Side-chain replacements in a minibinder against a staphylococcal HTH protein

The starting design was a 93-residue helical minibinder set against an HTH domain-containing protein from Staphylococcus. The structures and effects described here were all computed from a predicted interface, and none was measured.

Target sequence: MSWAQRLLSIYSRLINSYLINKMTLANEFNVDERTIKRDIQDIRNYLYDNNEWFRRPDVKFNYSTNHYYIEKEKQELESDNFKTLIIYLAQIRIAIPKVIHTALITIVNQLFPNERKDLIKIINTIQFEDIDINFQLIYKLNDALLNHSSILLIAKAGQNIKSIPIKITYFKGSYRLKYYNKEREDFINLNDMSQIKIINEQNHNLQYYLLIK

Starting design: NPLLDIFNSVINSPDFDDFADDPDFFDDEDDEVVTELKGILSLLTGRPVRSGPQFREAARQLARDFSRDPDDPELQLAAAIVILLFLLWKAKQ

Structure prediction before any mutation:
């Protein structure tokens, strides 16, 4: 393999974000490690001498992993990761809450304003749904779960259930609260709940119940 | 899995500790977007996510669960929400 072919191979790997180890390359190209070290220095000098864009990519070395690499600009890498996230959200096979659209637009406007047009086009491929969940109810449930508090469950149908919340679970396309109602564990869909009231009772039966589960 | 790779890059970011320990971000109940995202994350993980310490515990467990089952759509959405919360935090810096 000629010197020019070796340099092009190393350069191509570096600009495609491969990690370069000099011993591995020396073995691959059947040359001394010092030859690979000189090749990398020649690539650095070429990039420095031929930077037509004000941008000068540096060939860096990670001492912990013993690899050479070219670091993408932080902004370019962050933009590529954000595009990948958006594309992945478009392919998830469950409902995407509409609040995620608001979050995505906020992020575009603040972190990626120069790419707004392209990013909005990708975001528009996501099917967002209004998920009818009262998120203030979720915060109250989280507080009750953390503090092992009893709650008064107020169902949309009008029932009031004094209970001990255990956890929130997903089951058959819906979110449910698992709770203890003094006799047994039971479940209620979050969409069937109107509100809760936290009852600030520290109950020995709750602590005993949680310990044996 | 590209989403798992991005999620792990967030969890392992040098900025992650600053993000997860920022009480002005996690304790701000007036931010409706962050509040709703924390609520959905709590639903998807089955863990409280009100404070920074609670978020950190939920994110650690999510990292284990998502690595074991990266094709689970609920874990994918939960991981996406962690990434979005991190980016929203960066937007405020």
């Amino acid at each position: 393999m000629s010197w020019a072919q070796r340099l092009l191979s190393i350069y191509s790997r570096l600009i495609n974000s491969y990690l370069i180890n000099k011993m591995t390359l020396a073995n691959e190209f059947n040359v001394d490690e010092r030859t690979i070290k000189r090749d990398i220095q020649d690539i650095r000098n070429y990039l420095y001498d031929n930077n037509e864009w004000f941008r000068r990519p540096d060939v860096k070395f990670n001492y912990s992993t013993n690899h050479y690499y070219i670091e993408k600009e932080k902004q370019e890498l962050e933009s590529d990761n954000f595009k990948t996230l958006i594309i992945y959200l478009a392919q998830i096979r469950i409902a995407i809450p509409k609040v995620i659209h608001t979050a995505l637009i906020t992020i575009v406007n603040q972190l990626f304003p120069n790419e707004r047009k392209d990013l909005i086009k990708i975001i528009n491929t996501i099917q967002f749904e209004d998920i009818d969940i009262n998120f203030q109810l979720i915060y109250k449930l989280n507080d009750a779960l953390l503090n092992h508090s009893s709650i008064l469950l107020i169902a949309k149908a009008g029932q009031n259930i004094k209970s001990i919340p255990i956890k929130i679970t997903y089951f058959k396309g819906s979110y449910r609260l698992k709770y203890y109602n003094k006799e047994r564990e039971d479940f209620i869909n979050l969409n069937d709940m109107s509100q809760i009231k936290i009852i600030n009772e520290q109950n020995h039966n709750l602590q005993y119940y949680l310990l044996i589960k | 899995n590209p989403l798992l790779d991005i999620f792990n890059s967030v969890i392992n970011s040098p900025d992650f500790d600053d993000f997860a320990d920022d009480p002005d971000f996690f304790d701000d109940e007036d931010d409706e977007v962050v509040t709703e995202l924390k609520g959905i994350l709590s639903l998807l993980t089955g863990r409280p996510v009100r404070s920074g310490p609670q978020f950190r515990e939920a994110a650690r467990q999510l990292a284990r669960d998502f690595s074991r089952d990266p094709d689970d759509p609920e874990l994918q959405l939960a991981a996406a929400i962690v990434i979005l919360l991190f980016l929203l935090w960066k937007a405020k810096q």

Binder helix 6 laid Leu84, Leu87 and Leu88 along a largely nonpolar target surface that included Leu85, Ile100 and Ile107. Helix 4 ran from the target's Val99 past Phe135 to Tyr175, while the binder's N-terminal end rested on target Asn81, Thr84 and Tyr88. Each mutant was made from the best design so far, called the working design, and compared with it.

1. P2N/P73W replaced two binder prolines, which lay against target Tyr88 and Ile94, respectively. Predicted binding was essentially unchanged, and the starting design was kept. Asn2 still met Tyr88, and Trp73 covered target Arg93 as well as Ile94, but binder Lys90 lost its salt bridge to target Glu78. Gains and losses may have cancelled.

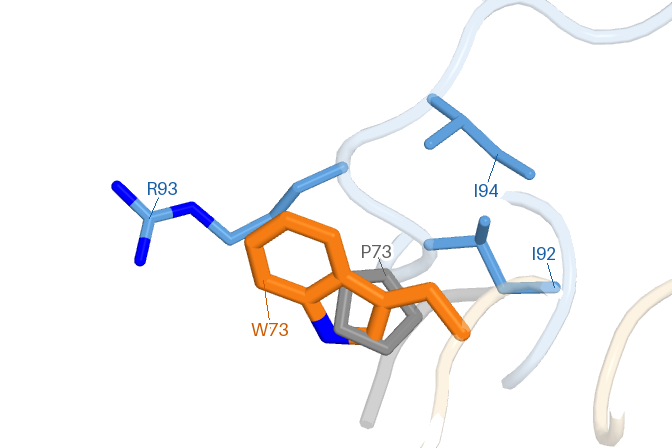
P73W beside target Ile92, Arg93 and Ile94, with the old side chain gray, the new one orange and target residues blue. Each close-up shows one of several predicted models, with close polar atoms joined by dashes; the description keeps to bonds found in a majority of the models.

2. T35Q/S51N altered binder Thr35, which grazed target Tyr139 from helix 4, and Ser51, a loop residue with no lasting target contact. Predicted affinity rose, and this mutant became the working design. Gln35 brushed target Phe135 and Tyr139, Asn51 made no steady contact, and the backbone of binder Val49 gained a hydrogen bond to Tyr139. The pair may have settled the helix and loop, but their contributions could not be separated.

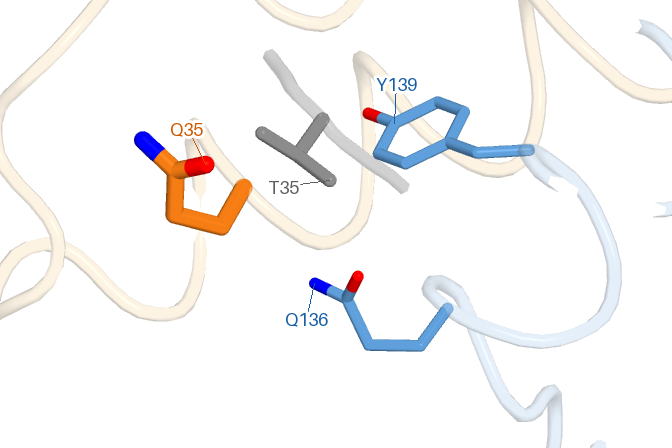
T35Q with target Gln136 and Tyr139.

3. R50D/P73Y changed binder Arg50, which lay on target Tyr139 and formed a salt bridge with Asp143, along with Pro73, next to target Ile94. The mutant was predicted to bind worse and was set aside. Tyr73 spread over target Ile92, Arg93 and Ile94, but Asp50 scarcely reached Tyr139, and the salt bridge and Val49 hydrogen bond disappeared. A negative charge near Asp143 was a plausible cause, although Tyr73 may have contributed.

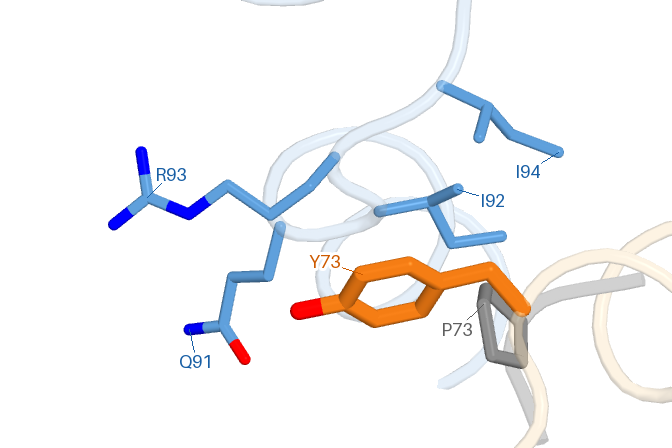
P73Y with target Gln91, Ile92, Arg93 and Ile94.

4. A80L enlarged a helix 6 residue that touched target Leu89. The result was a predicted loss, and Ala80 stayed. Leu80 reached target Leu85, Leu89 and Ile100, but binder Leu84 lost its hold on Leu85 and Leu104, and the Val49 hydrogen bond went too. The larger side chain probably crowded a surface that its neighbor already filled.

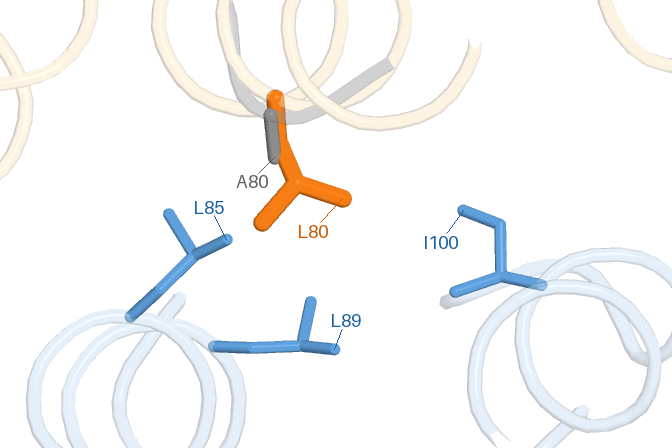
A80L with target Leu85, Leu89 and Ile100.

5. K38H/F86Y involved binder Lys38, in glancing contact with target Tyr139, and Phe86, which had no steady target partner. Predicted affinity fell, so neither replacement was kept. His38 and Tyr86 engaged the target no more than their predecessors had, while binder Leu37 left target Val99 and the Val49 hydrogen bond was lost. An indirect shift of helix 4 was possible, but the contacts did not show which replacement was responsible.

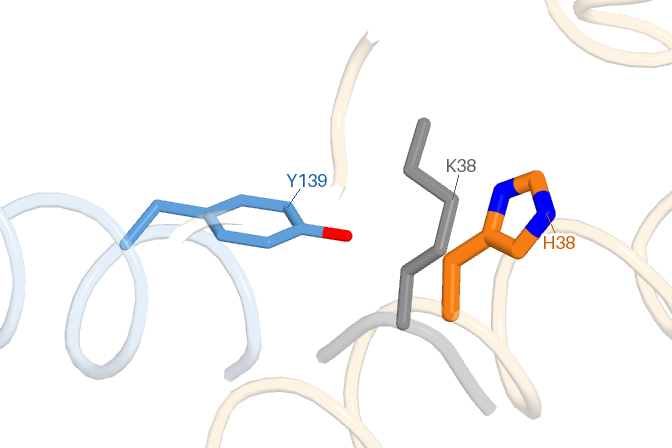
K38H with target Tyr139.

6. I6S put a small polar residue in helix 1, where isoleucine had rested on target Asn81 and Thr84. The replacement was expected to reduce affinity and was dropped. Ser6 hydrogen-bonded to Asn81 but no longer reached Thr84. Binder Ser9 also bonded to Asn81, and binder Asp15 paired with target Lys74, while helix 4 lost contacts with target Val99 and Tyr139. The new polar bonds, which must compete with water, apparently did not repay the lost packing.

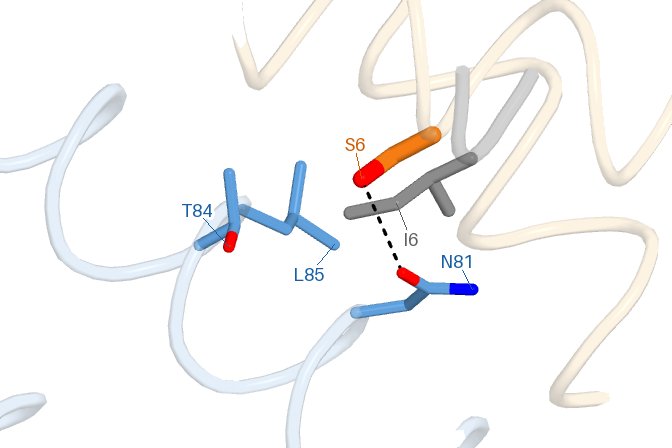
I6S with target Asn81, Thr84 and Leu85.

7. P73I changed only the helix 6 proline that sat on target Ile94. Predicted binding was reduced, and the proline remained. Ile73 still touched Ile94, but binder Gln76 moved from target Ile92 to Tyr88, and binder Leu77 from Ile94 to Tyr170. Since tryptophan had been tolerated in mutant 1, size alone seemed an unlikely cause. Isoleucine's branching close to the backbone may have disturbed this end of the helix.

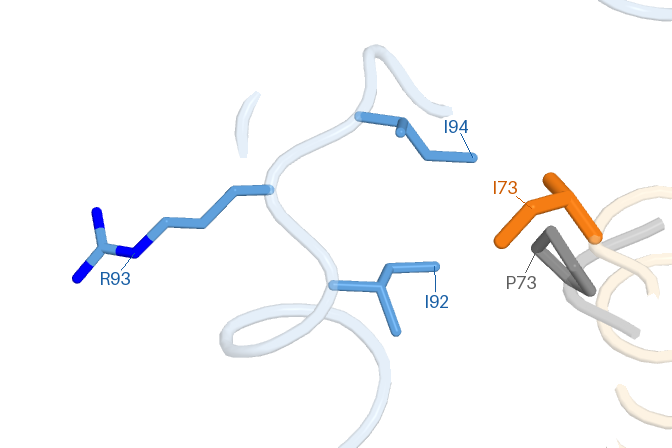
P73I with target Ile92, Arg93 and Ile94.

8. I6K/P73W combined replacements at binder Ile6, on target Asn81 and Thr84, and Pro73, on target Ile94. A predicted loss followed, leaving the working design as it was. Lys6 hydrogen-bonded to the target's Asn51, Asn81 and Trp53, and Trp73 covered target Ile92 through Ile94. The broader contact did not explain the result. Mutants 1 and 6 cast suspicion on the loss of nonpolar Ile6, although Lys6 was never tested alone.

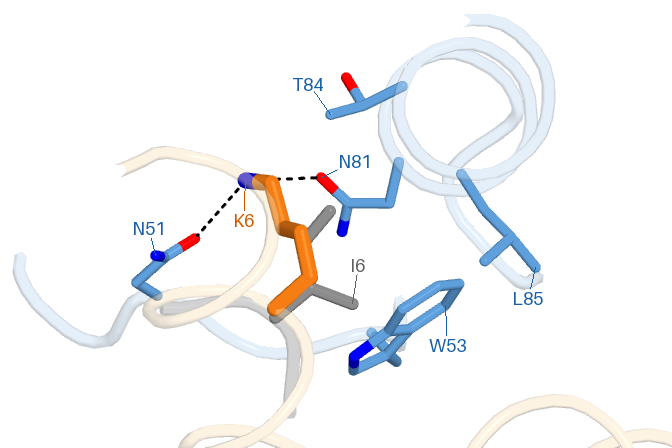
I6K with target Asn51, Trp53, Asn81, Thr84 and Leu85.

9. Q35V revisited the helix 4 glutamine that lightly touched target Phe135 and Tyr139. Predicted affinity fell, and Gln35 was retained. Val35 sat more firmly on Phe135, but binder Leu37 and Ser42 lost contact with target Val99 and Tyr139, respectively. Valine, like the original threonine, is branched at the beta carbon and suits a helix less well than glutamine, which may explain why both fared less well.

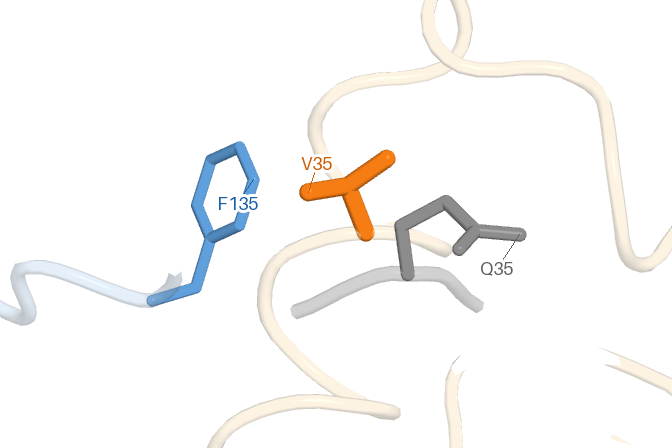
Q35V with target Phe135.

10. I83F/F86I exchanged two helix 6 side chains, of which Ile83 met target Leu85 and Phe86 had no regular target contact. This mutant was predicted to bind worse and was not carried forward. Phe83 added contact with target Asn81, while Ile86 remained unengaged. Binder Asp15 came near the like-charged target Glu78, and Ser42 and Val49 lost their links to target Tyr139. The exchange may have shifted the binder as a whole.

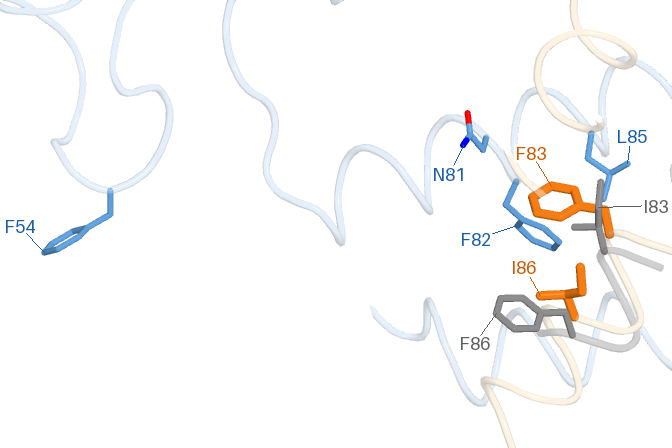
I83F/F86I with target Phe54, Asn81, Phe82 and Leu85.

11. L37I/L44M made conservative replacements in helix 4, where Leu37 touched target Val99 and Leu44 touched target Tyr175. Predicted affinity hardly moved, and the leucines were kept. Both contacts survived, and Ile37 also reached target Ile100, which binder Ile81 gave up. Similar nonpolar side chains seemed simply to redistribute the packing.

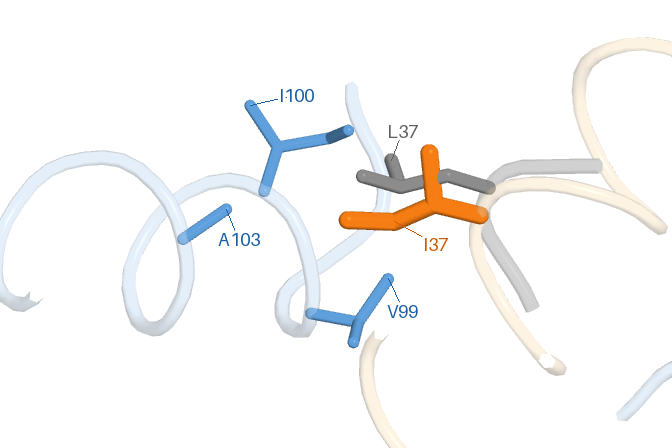
L37I with target Val99, Ile100 and Ala103.

12. R50V, on its own, replaced the binder loop arginine that lay on target Tyr139 and paired with Asp143. Predicted binding was reduced, so Arg50 stayed. Valine still touched Tyr139 but could form no salt bridge, and binder Ser42 also slipped off that ring. Together with mutant 3, this suggested that a long, positively charged side chain suited the site.

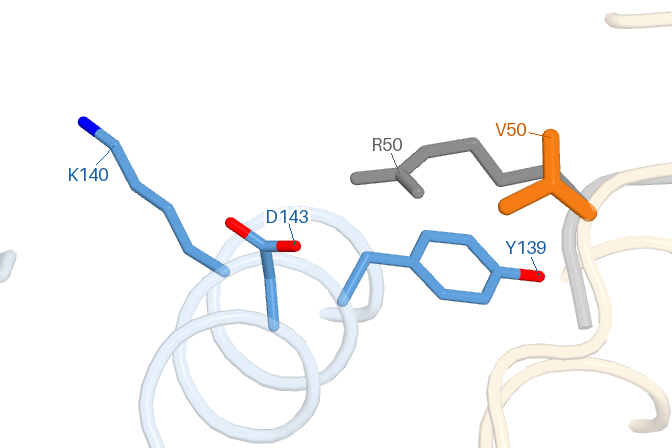
R50V with target Tyr139, Lys140 and Asp143.

13. P48N replaced a binder loop proline that only skimmed target Tyr139, Asn142, Asp143 and Leu146. The replacement was expected to enhance affinity, and the mutant became the working design. Asn48 packed against Tyr139 and Asn142 and hydrogen-bonded to Asn142, Asp143 and the Tyr139 backbone. Its amide, able to both donate and accept hydrogen bonds, probably matched this polar patch as proline could not. That seemed to outweigh the loss of hydrogen bonds from binder Ser42 and Val49 and of the contact between binder Ala80 and target Leu89.

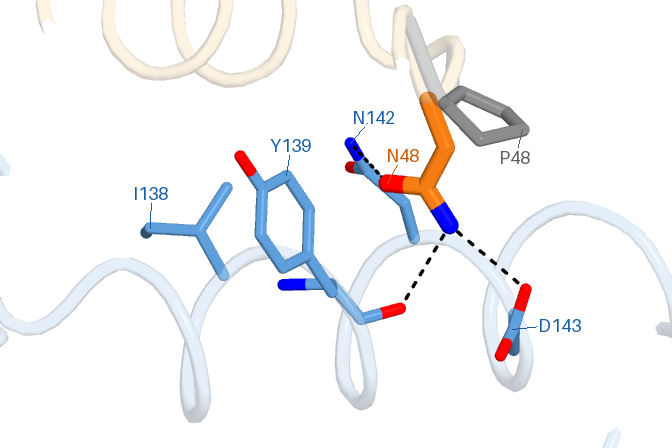
P48N with target Ile138, Tyr139, Asn142 and Asp143, the old binder laid onto the new pose.

14. L88I altered the helix 6 leucine resting on target Ala103, Thr106 and Ile107. No clear predicted gain or loss resulted, and Leu88 was kept. Isoleucine held Ala103 and Ile107 while giving up Thr106, suggesting that nonpolar bulk mattered more here than exact shape.

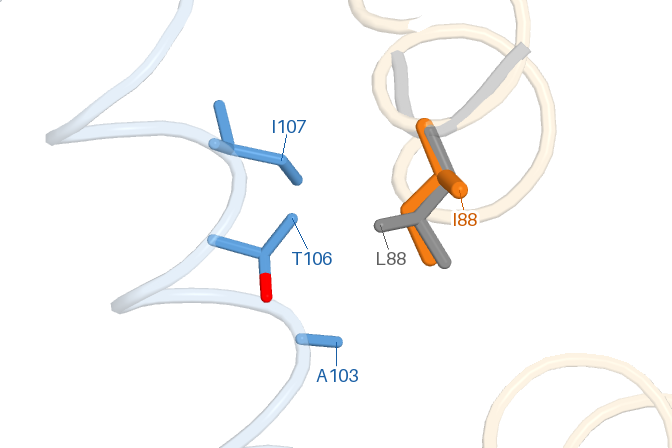
L88I with target Ala103, Thr106 and Ile107.

15. N8Y introduced an aromatic ring in helix 1, where Asn8 made no sustained target contact. Predicted binding was about the same, and the replacement was not adopted. Tyr8 found no steady partner either, which probably left it little to contribute.

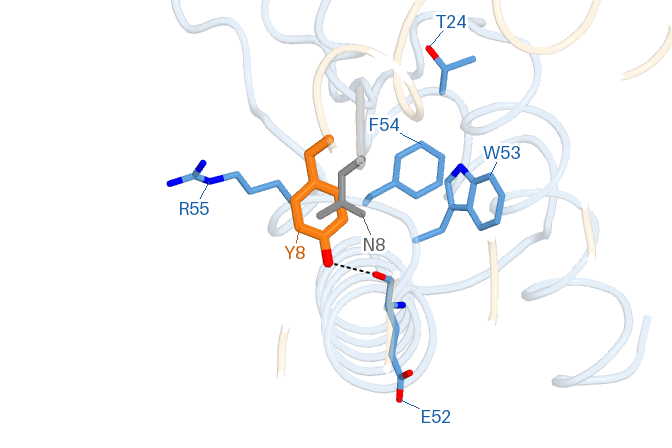
N8Y with target Thr24, Glu52, Trp53, Phe54 and Arg55.

The best design overall was mutant 13, carrying T35Q/P48N/S51N. It was predicted to bind far better than the starting design, and its interface was modelled with confidence.

Final design: NPLLDIFNSVINSPDFDDFADDPDFFDDEDDEVVQELKGILSLLTGRNVRNGPQFREAARQLARDFSRDPDDPELQLAAAIVILLFLLWKAKQ

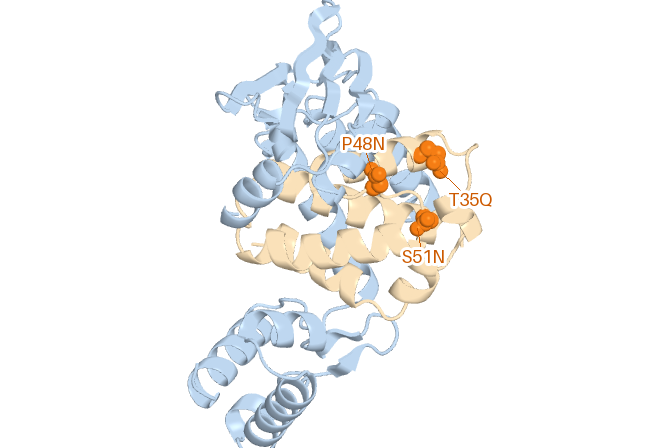
The final complex, with the target pale blue, the binder pale orange and side chains that differ from the start as orange spheres.

The predictions favored a nonpolar core with well-placed polar groups beside it. Binder Ile83, Leu84, Leu87 and Leu88 covered the target surface around Leu85 and Ile107, while Val33, Ile40, Leu43 and Leu44 spanned target Val99, Phe135 and Tyr175. Much of this core went untested, but similar nonpolar residues were tolerated at binder positions 37, 44 and 88. Isoleucine was preferred at 6, small alanine at 80, and proline over isoleucine at 73.

Around target Phe135, Tyr139, Asn142 and Asp143, the predictions favored a hydrogen-bonding amide at binder position 48, glutamine at 35 and arginine at 50, although the arginine's salt bridge was not evident in the final model. They argued against polar residues at 6, added bulk at 80, beta-branching at 35 and short neutral or acidic side chains at 50. Extra contact at one position often came with losses elsewhere and did not by itself improve predicted binding.